# Substitutions in a minibinder against a DinB-like protein

The target is a DinB-like domain-containing protein from Chitinophagaceae.

Target sequence: MENAIDKAHFLQNEYTKKIAQIPAGTAPKWGKMNVQQMIEHMSDYVRIANGRTAMEIVTEEGMIPRMQAFLASDKPFKENTPNVLMADTPPPVRNESHEAAIAELQGEVDHFIHVHTTQPDTTLANPFFGHLNFEQQLQLLYKHSTHHLRQFGVE

Starting binder sequence: MDFSREFLILVLQLADLQGDGDDEDIIFMLESLLRYLEEHFDPDDPRDVMIIRRLRELLESYKRRESRSRRERDE

Predicted starting complex, target first:
Amino acid sequence: MENAIDKAHFLQNEYTKKIAQIPAGTAPKWGKMNVQQMIEHMSDYVRIANGRTAMEIVTEEGMIPRMQAFLASDKPFKENTPNVLMADTPPPVRNESHEAAIAELQGEVDHFIHVHTTQPDTTLANPFFGHLNFEQQLQLLYKHSTHHLRQFGVE
Amino acid sequence: MDFSREFLILVLQLADLQGDGDDEDIIFMLESLLRYLEEHFDPDDPRDVMIIRRLRELLESYKRRESRSRRERDE
Repeated sequence: MENAIDKAHFLQNEYTKKIAQIPAGTAPKWGKMNVQQMIEHMSDYVRIANGRTAMEIVTEEGMIPRMQAFLASDKPFKENTPNVLMADTPPPVRNESHEAAIAELQGEVDHFIHVHTTQPDTTLANPFFGHLNFEQQLQLLYKHSTHHLRQFGVE
Repeated sequence: MDFSREFLILVLQLADLQGDGDDEDIIFMLESLLRYLEEHFDPDDPRDVMIIRRLRELLESYKRRESRSRRERDE
């Protein structure tokens, strides 16, 4: 899936349907998140991309072009790099159910598409990649969404 | 562990990106994140302190791995 239109269609119309196919008790292939923690993790990412969560940029200004070049690569995020950061505890869940978490994620994705299609010049800050336009946000969210589907055995 | 939402988002974003780029890119991201967190963490919160320590350990692991890889390519 290589173009922005296909990525937007996937995120808005296919992603949560694929998530819904994952039984709530499915163990991840790597990492420590359960399915609901992964869904809520993705909602947090989408809120950065849709502007509901404002984030400071942590990357030094001179390195932003290099980080954006890294993002522009079509390489998927790699599986199961040892990650001591998450060895103990993923964030606790906030939704009462798996279904409520899916509904939250769909709402954030719908808002993301709405914001960027109604205001196409919008750029929003990502902590590591700097100010991203719609195509760059789609690239990042597509990489994250497919990464976490693979984490739970979905292609 | 009770992390601030923004702190947890930063940590999880780095964890997801780990391993996709060159080790040099990951080292840079870790250094950037550590600098930011060291300016904002609560030194009296043991969870903040623990996360910073783990990030430093991870950074050293990547630096050691990068040094070994350069020697192997140069030989």

All structures and binding outcomes described here are computed predictions, and none has been measured.

## Mutant 1

What does Gln13Glu/Asp16Tyr, in the binder's first helix, do to the starting design?

Prediction: Computed binding goes up, and this mutant becomes the parent, the design on which further substitutions are made. Asp16 hydrogen-bonds to the target's His41, Tyr45, His144 and His148, whereas Tyr16, in a shifted pose, lies against target Phe70, Phe77, Phe129 and Lys143. Glu13 stays beside target Tyr45 and adds a hydrogen bond to Asn126. Aromatic packing may help, but this pair does not separate the two effects.

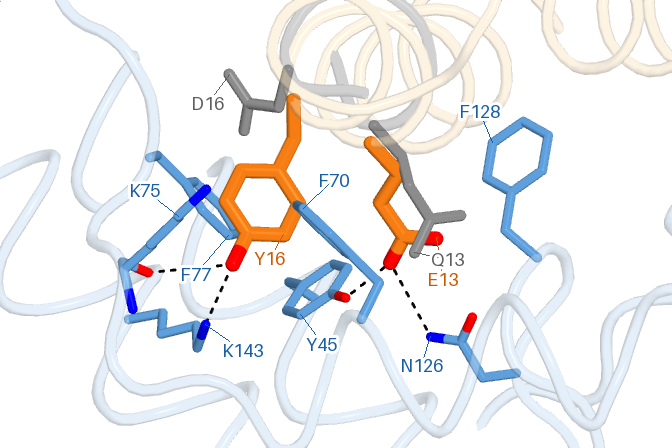
Gln13Glu/Asp16Tyr near target Tyr45, Phe70, Phe77 and Asn126, with the old binder laid onto the new pose, old side chains gray, new ones orange and target residues blue. Only one of the repeated predictions is pictured each time, with dashes for its possible hydrogen bonds; the text follows the consensus of the predictions, so the two can differ.

## Mutant 2

How does Asp20Trp fare in the loop after the binder's first helix?

Prediction: It ranks higher and is carried forward. A salt bridge to target Lys75 gives way to packing against target Met63, Arg66, Met67 and Phe70. The pose shifts, and binder Tyr16 gains a backbone hydrogen bond to target Lys78. Covering this largely nonpolar patch with an indole ring is probably worth more than the charge pair.

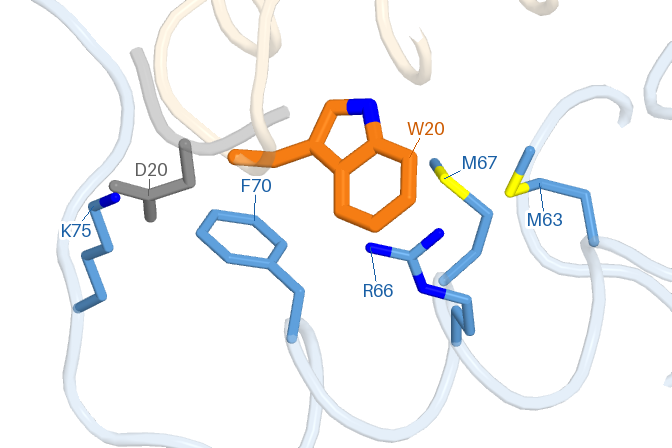
Asp20Trp with target Met63, Arg66, Met67, Phe70 and Lys75.

## Mutant 3

What happens with Gly19Tyr, in the same loop?

Prediction: Computed binding goes down, so the parent stays. Tyr19 rests on target Lys78, but the glycine's backbone hydrogen bond to target Lys75 disappears, as does the one between binder Tyr16 and target Lys78. Glycine may permit a loop shape that supports both bonds.

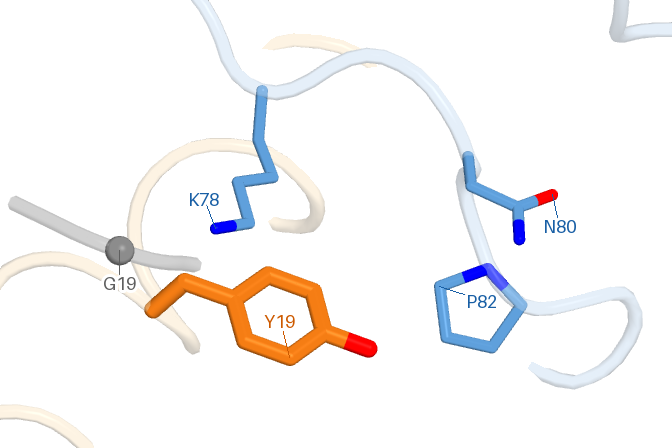
Gly19Tyr beside target Lys78, Asn80 and Pro82.

## Mutant 4

Where does Glu13Val, in the first helix, rank?

Prediction: Lower than the parent, which keeps Glu13. The glutamate hydrogen-bonds to target Tyr45 and His144, while valine retains only the contact with target Phe128. A short nonpolar side chain cannot satisfy those polar partners, which likely explains the drop.

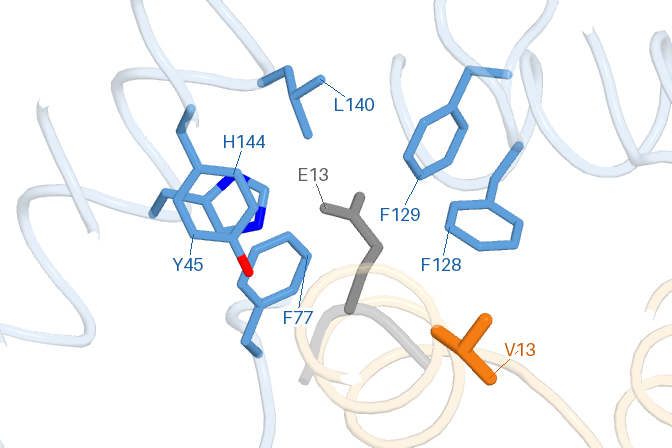
Glu13Val among target Tyr45, Phe128 and His144.

## Mutant 5

What is the effect of Arg54Thr in the binder's third helix?

Prediction: Computed binding is about unchanged, and the substitution is not kept. Both side chains touch target Val84. Threonine also reaches target Leu85, while binder Ala15 loses contact with it. The arginine's length and charge seem to matter little here.

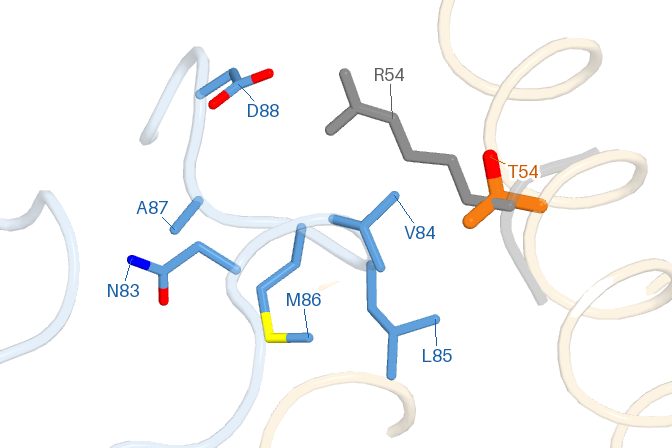
Arg54Thr alongside target Val84, Leu85 and Asp88.

## Mutant 6

How does the first helix respond to Ile9Tyr?

Prediction: The mutant ranks lower and is set aside. Ile9 fits against target Asp44, Tyr45 and Ile48, but tyrosine only grazes His41 and Tyr45. Binder Glu13 and Ala15 lose packing too, suggesting that the ring is too bulky for this site and disturbs the seating of the helix.

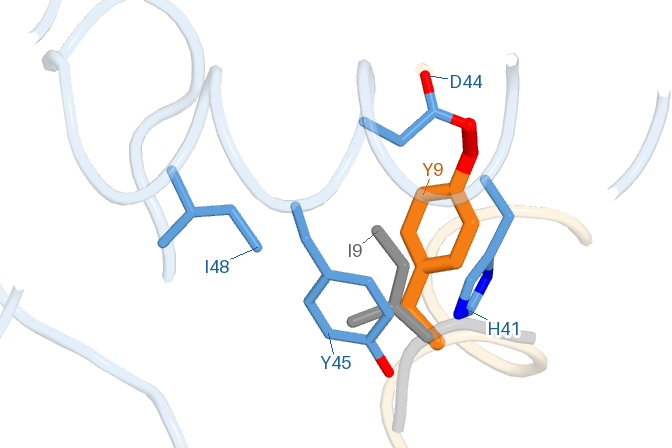
Ile9Tyr with target His41, Asp44, Tyr45 and Ile48.

## Mutant 7

What comes of Gly19Tyr/Ser32Asp, in the loop and the second helix?

Prediction: Computed binding goes down sharply, and neither substitution is kept. Ser32 only brushes target Val58 and Glu60, and Asp32 forms a hydrogen bond to the Glu60 backbone. However, the pose shifts, and the backbone bonds to target Lys75 and Lys78 vanish again. Tyr19 is unfavorable alone and probably contributes, though the contacts do not clearly explain the larger fall.

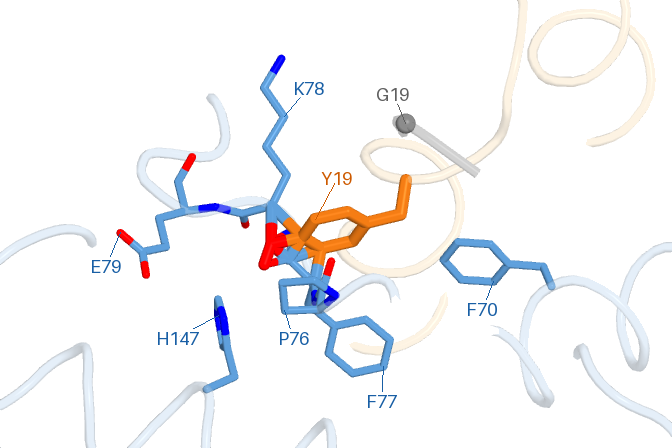
Gly19Tyr near target Phe77, Lys78 and Glu79.

## Mutant 8

How does Arg54Tyr, in the third helix, compare with the parent?

Prediction: The two rank about level, so the parent is retained. Arginine lies against target Val84, whereas the ring merely skims Pro82 and Val84. Binder Leu12 and Ala15 lose contact with target Met86 and Leu85, respectively. As with threonine, position 54 appears tolerant.

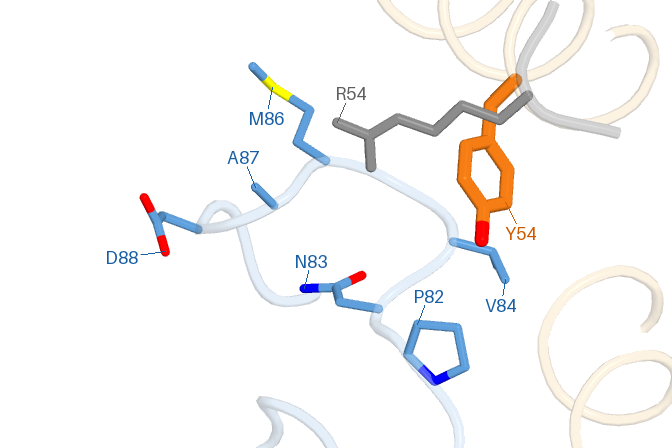
Arg54Tyr beside target Pro82, Asn83 and Val84.

## Mutant 9

What does Ser32Lys do in the second helix?

Prediction: It ranks far lower and is dropped. Serine sits lightly against target Val58 and Glu60, so lysine might seem a natural partner for the glutamate. Yet the mutant cannot be placed reliably on the target, leaving no contacts to explain the result.

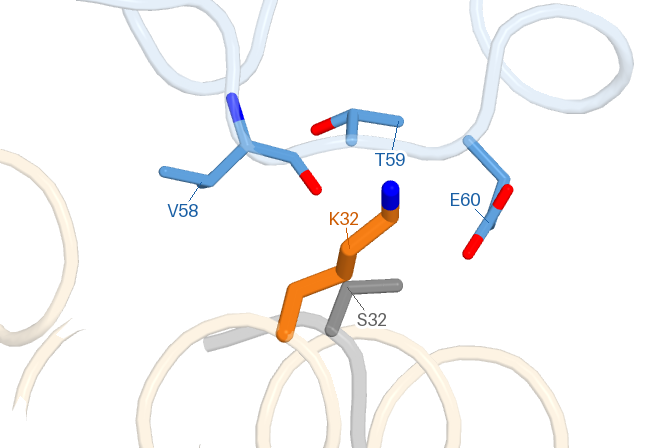
Ser32Lys laid onto the earlier design's pose, with target Val58, Thr59 and Glu60.

## Mutant 10

What about Ser32Asp/Arg54Ser, in the second and third helices?

Prediction: Computed binding goes up, making this the new parent. Asp32 replaces a glancing contact with packing against target Thr59 and Glu60 and a hydrogen bond to the Glu60 backbone. Ser54 hydrogen-bonds to the backbone of target Val84, where arginine only packed. Either bond may help. Since Asp32 also appears in mutant 7, its value may depend on the accompanying substitution.

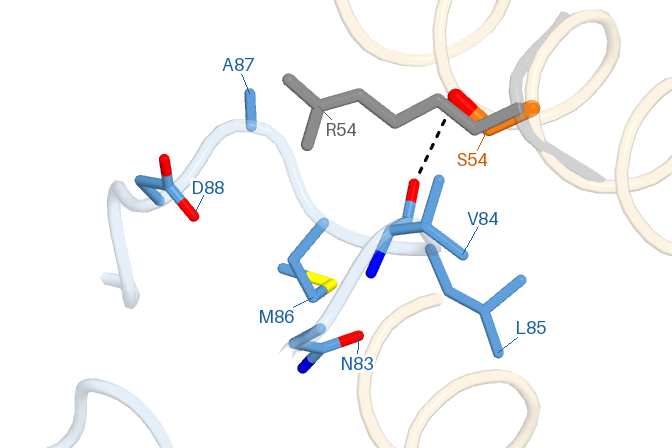
Arg54Ser with target Asn83, Val84 and Leu85.

## Mutant 11

How does the charge reversal Glu6Lys fare in the first helix?

Prediction: This mutant ranks higher and replaces the parent. Lys6 keeps the glutamate's contact with target Met55 and adds a hydrogen bond to the backbone of target Ala54. Lysine can donate to a backbone carbonyl, which a charged glutamate cannot, and this may account for the gain.

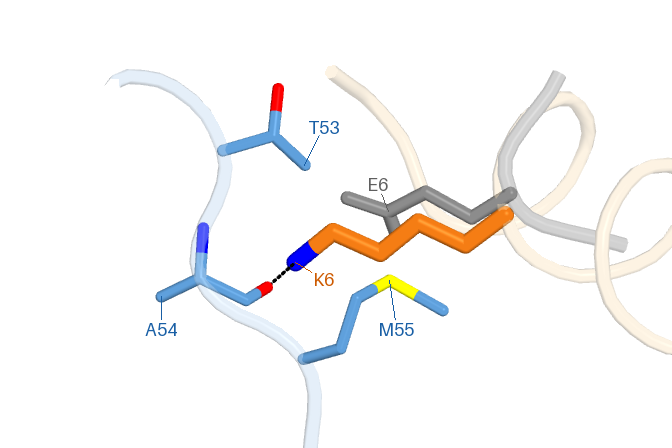
Glu6Lys next to target Thr53, Ala54 and Met55.

## Mutant 12

What follows from Leu8Phe, also in the first helix?

Prediction: Computed binding goes up, and Phe8 is kept. Leucine touches target Pro91, while phenylalanine spans Met33, Pro90 and Pro91. The broader ring plausibly covers this nonpolar surface more fully, although binder Leu12 loses contact with target Met86.

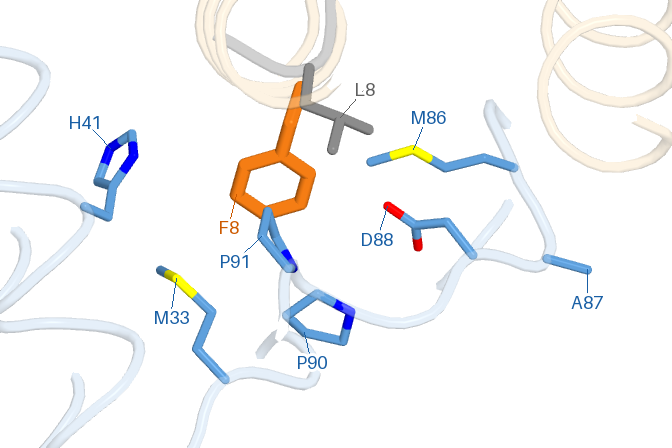
Leu8Phe with target Met33, Pro90 and Pro91.

## Mutant 13

Where does Ala15Ile/Leu33Phe/Ser61Val, with a substitution in each helix, rank?

Prediction: Higher, and all three pass into the parent. Ala15 hardly reaches the target, but Ile15 nestles against its Thr81, Pro82 and Leu85. Phe33 extends the leucine's contact with target Phe128 to Val58 and Pro127. Position 61 makes no lasting target contact before or after. Added nonpolar packing is a likely cause, though no single substitution can be credited.

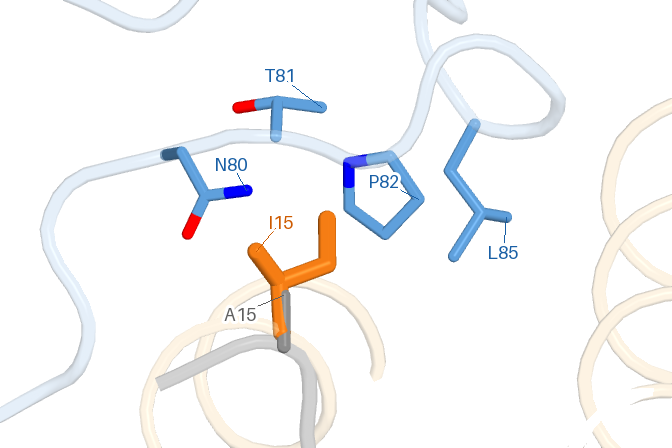
Ala15Ile beside target Asn80, Thr81, Pro82 and Leu85.

## Mutant 14

What happens when the first helix carries Leu10Pro/Glu13Leu/Ile15Met?

Prediction: Computed binding goes down steeply, and the parent stands. The binder adopts a different pose. Position 10 leaves target Met55, Pro127 and Phe128 for Leu85, and position 15 moves from the target's Thr81, Pro82 and Leu85 to His144 and His148. Leu13 loses the glutamate's hydrogen bonds. Proline may also distort the helix, but the individual effects cannot be separated.

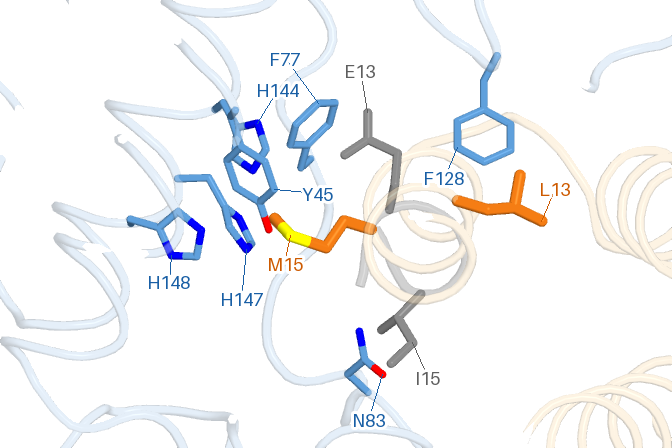
Glu13Leu/Ile15Met with target Tyr45, Phe128, His144 and His148.

## Mutant 15

What does Tyr16Asp do, returning this first-helix position to its starting residue?

Prediction: The mutant ranks far lower, so Tyr16 stays. In the parent, tyrosine lies against target Phe77, His144, His147 and His148 and hydrogen-bonds to His148. Aspartate recovers its original hydrogen bonds, but the pose shifts, and it loses target Phe77 and the backbone bond to Lys78. This single substitution suggests that the aromatic ring suits the site better than a carboxylate, which is costly to bury.

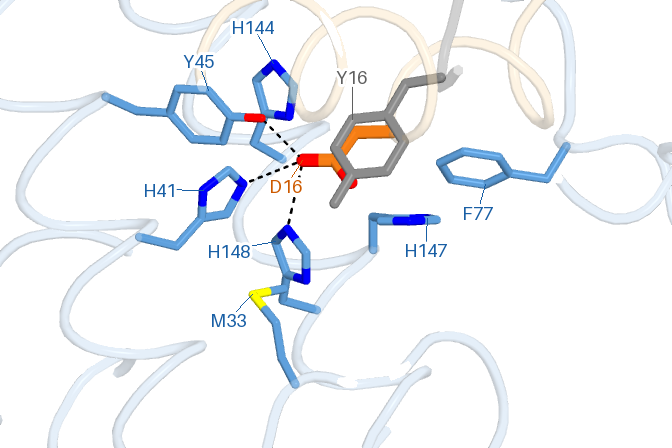
Tyr16Asp among target His41, Tyr45, Phe77, His144, His147 and His148.

## Mutant 16

How does Arg5Glu/Tyr36Phe, in the first and second helices, turn out?

Prediction: Computed binding goes down by a large margin, and both are discarded. Arg5 forms a salt bridge with target Asp44, touches Pro91 and hydrogen-bonds to the Pro92 backbone, while Glu5 holds no stable contact. Phe36 keeps target Val58 but loses Glu56. Replacing the salt bridge with like charges is a plausible cause, although Tyr36Phe may share responsibility.

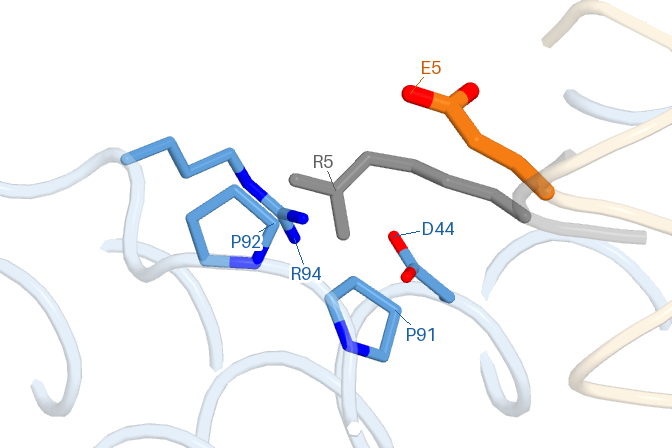
Arg5Glu with target Asp44, Pro91, Pro92 and Arg94.

## Mutant 17

What is the effect of Leu17Ile/Leu58Met, in the first and third helices?

Prediction: It ranks lower, leaving the parent in place. Leu17 touches target Phe70, Phe77, Phe128 and Phe129, whereas isoleucine reaches only Phe128. Met58 loses the leucine's contact with target Pro82. Isoleucine's branching near the backbone may fit the aromatic cluster poorly, but neither substitution is tested alone.

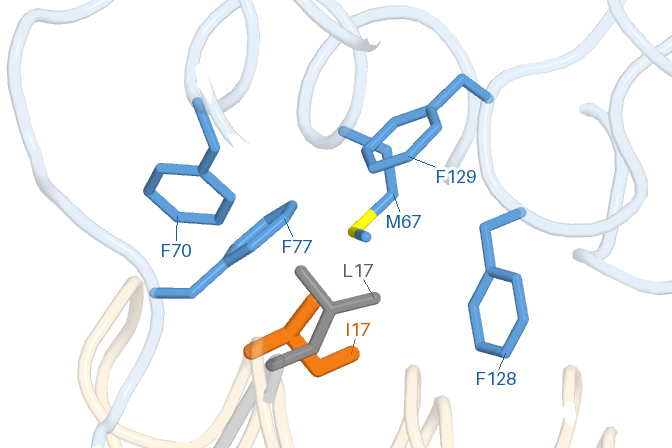
Leu17Ile among target Phe70, Phe77, Phe128 and Phe129.

## Which design ranks highest overall?

Mutant 13 does, with computed binding far above that of the starting design. It carries Glu6Lys/Leu8Phe/Gln13Glu/Ala15Ile/Asp16Tyr/Asp20Trp/Ser32Asp/Leu33Phe/Arg54Ser/Ser61Val, and its interface is predicted with confidence.

Final binder sequence: MDFSRKFFILVLELIYLQGWGDDEDIIFMLEDFLRYLEEHFDPDDPRDVMIIRSLRELLEVYKRRESRSRRERDE

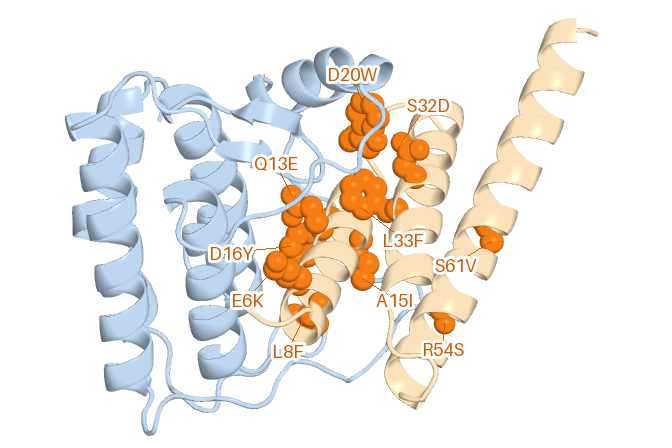
The whole final complex, with the target pale blue, the binder pale orange and side chains that differ from the start as orange spheres.

## What does this target want from a binder?

The predictions favor an interface carried by the binder's first helix and the following loop, with aromatic side chains at specific sites. Single substitutions support Tyr16 against the target's Phe77 and histidine cluster, Trp20 against its Met63, Met67 and Phe70, and Phe8 against its Met33, Pro90 and Pro91. Binder Ile15, Leu17 and Phe33 supply further nonpolar packing, though their evidence comes from combined substitutions.

Polar residues are favored where they have a partner: Glu13 for target Tyr45 and His144, Lys6 for the target Ala54 backbone, and probably Arg5 for target Asp44. Binder Asp32 and Ser54 are favored as a pair, while position 54 alone tolerates threonine or tyrosine.

The predictions argue against tyrosine in place of binder Ile9 or Gly19, valine at 13, aspartate at 16 and lysine at 32. With less certainty, they also disfavor proline at 10 and glutamate at 5. Added bulk appears to raise computed binding where it covers nonpolar target surface while preserving the backbone hydrogen bonds around the loop.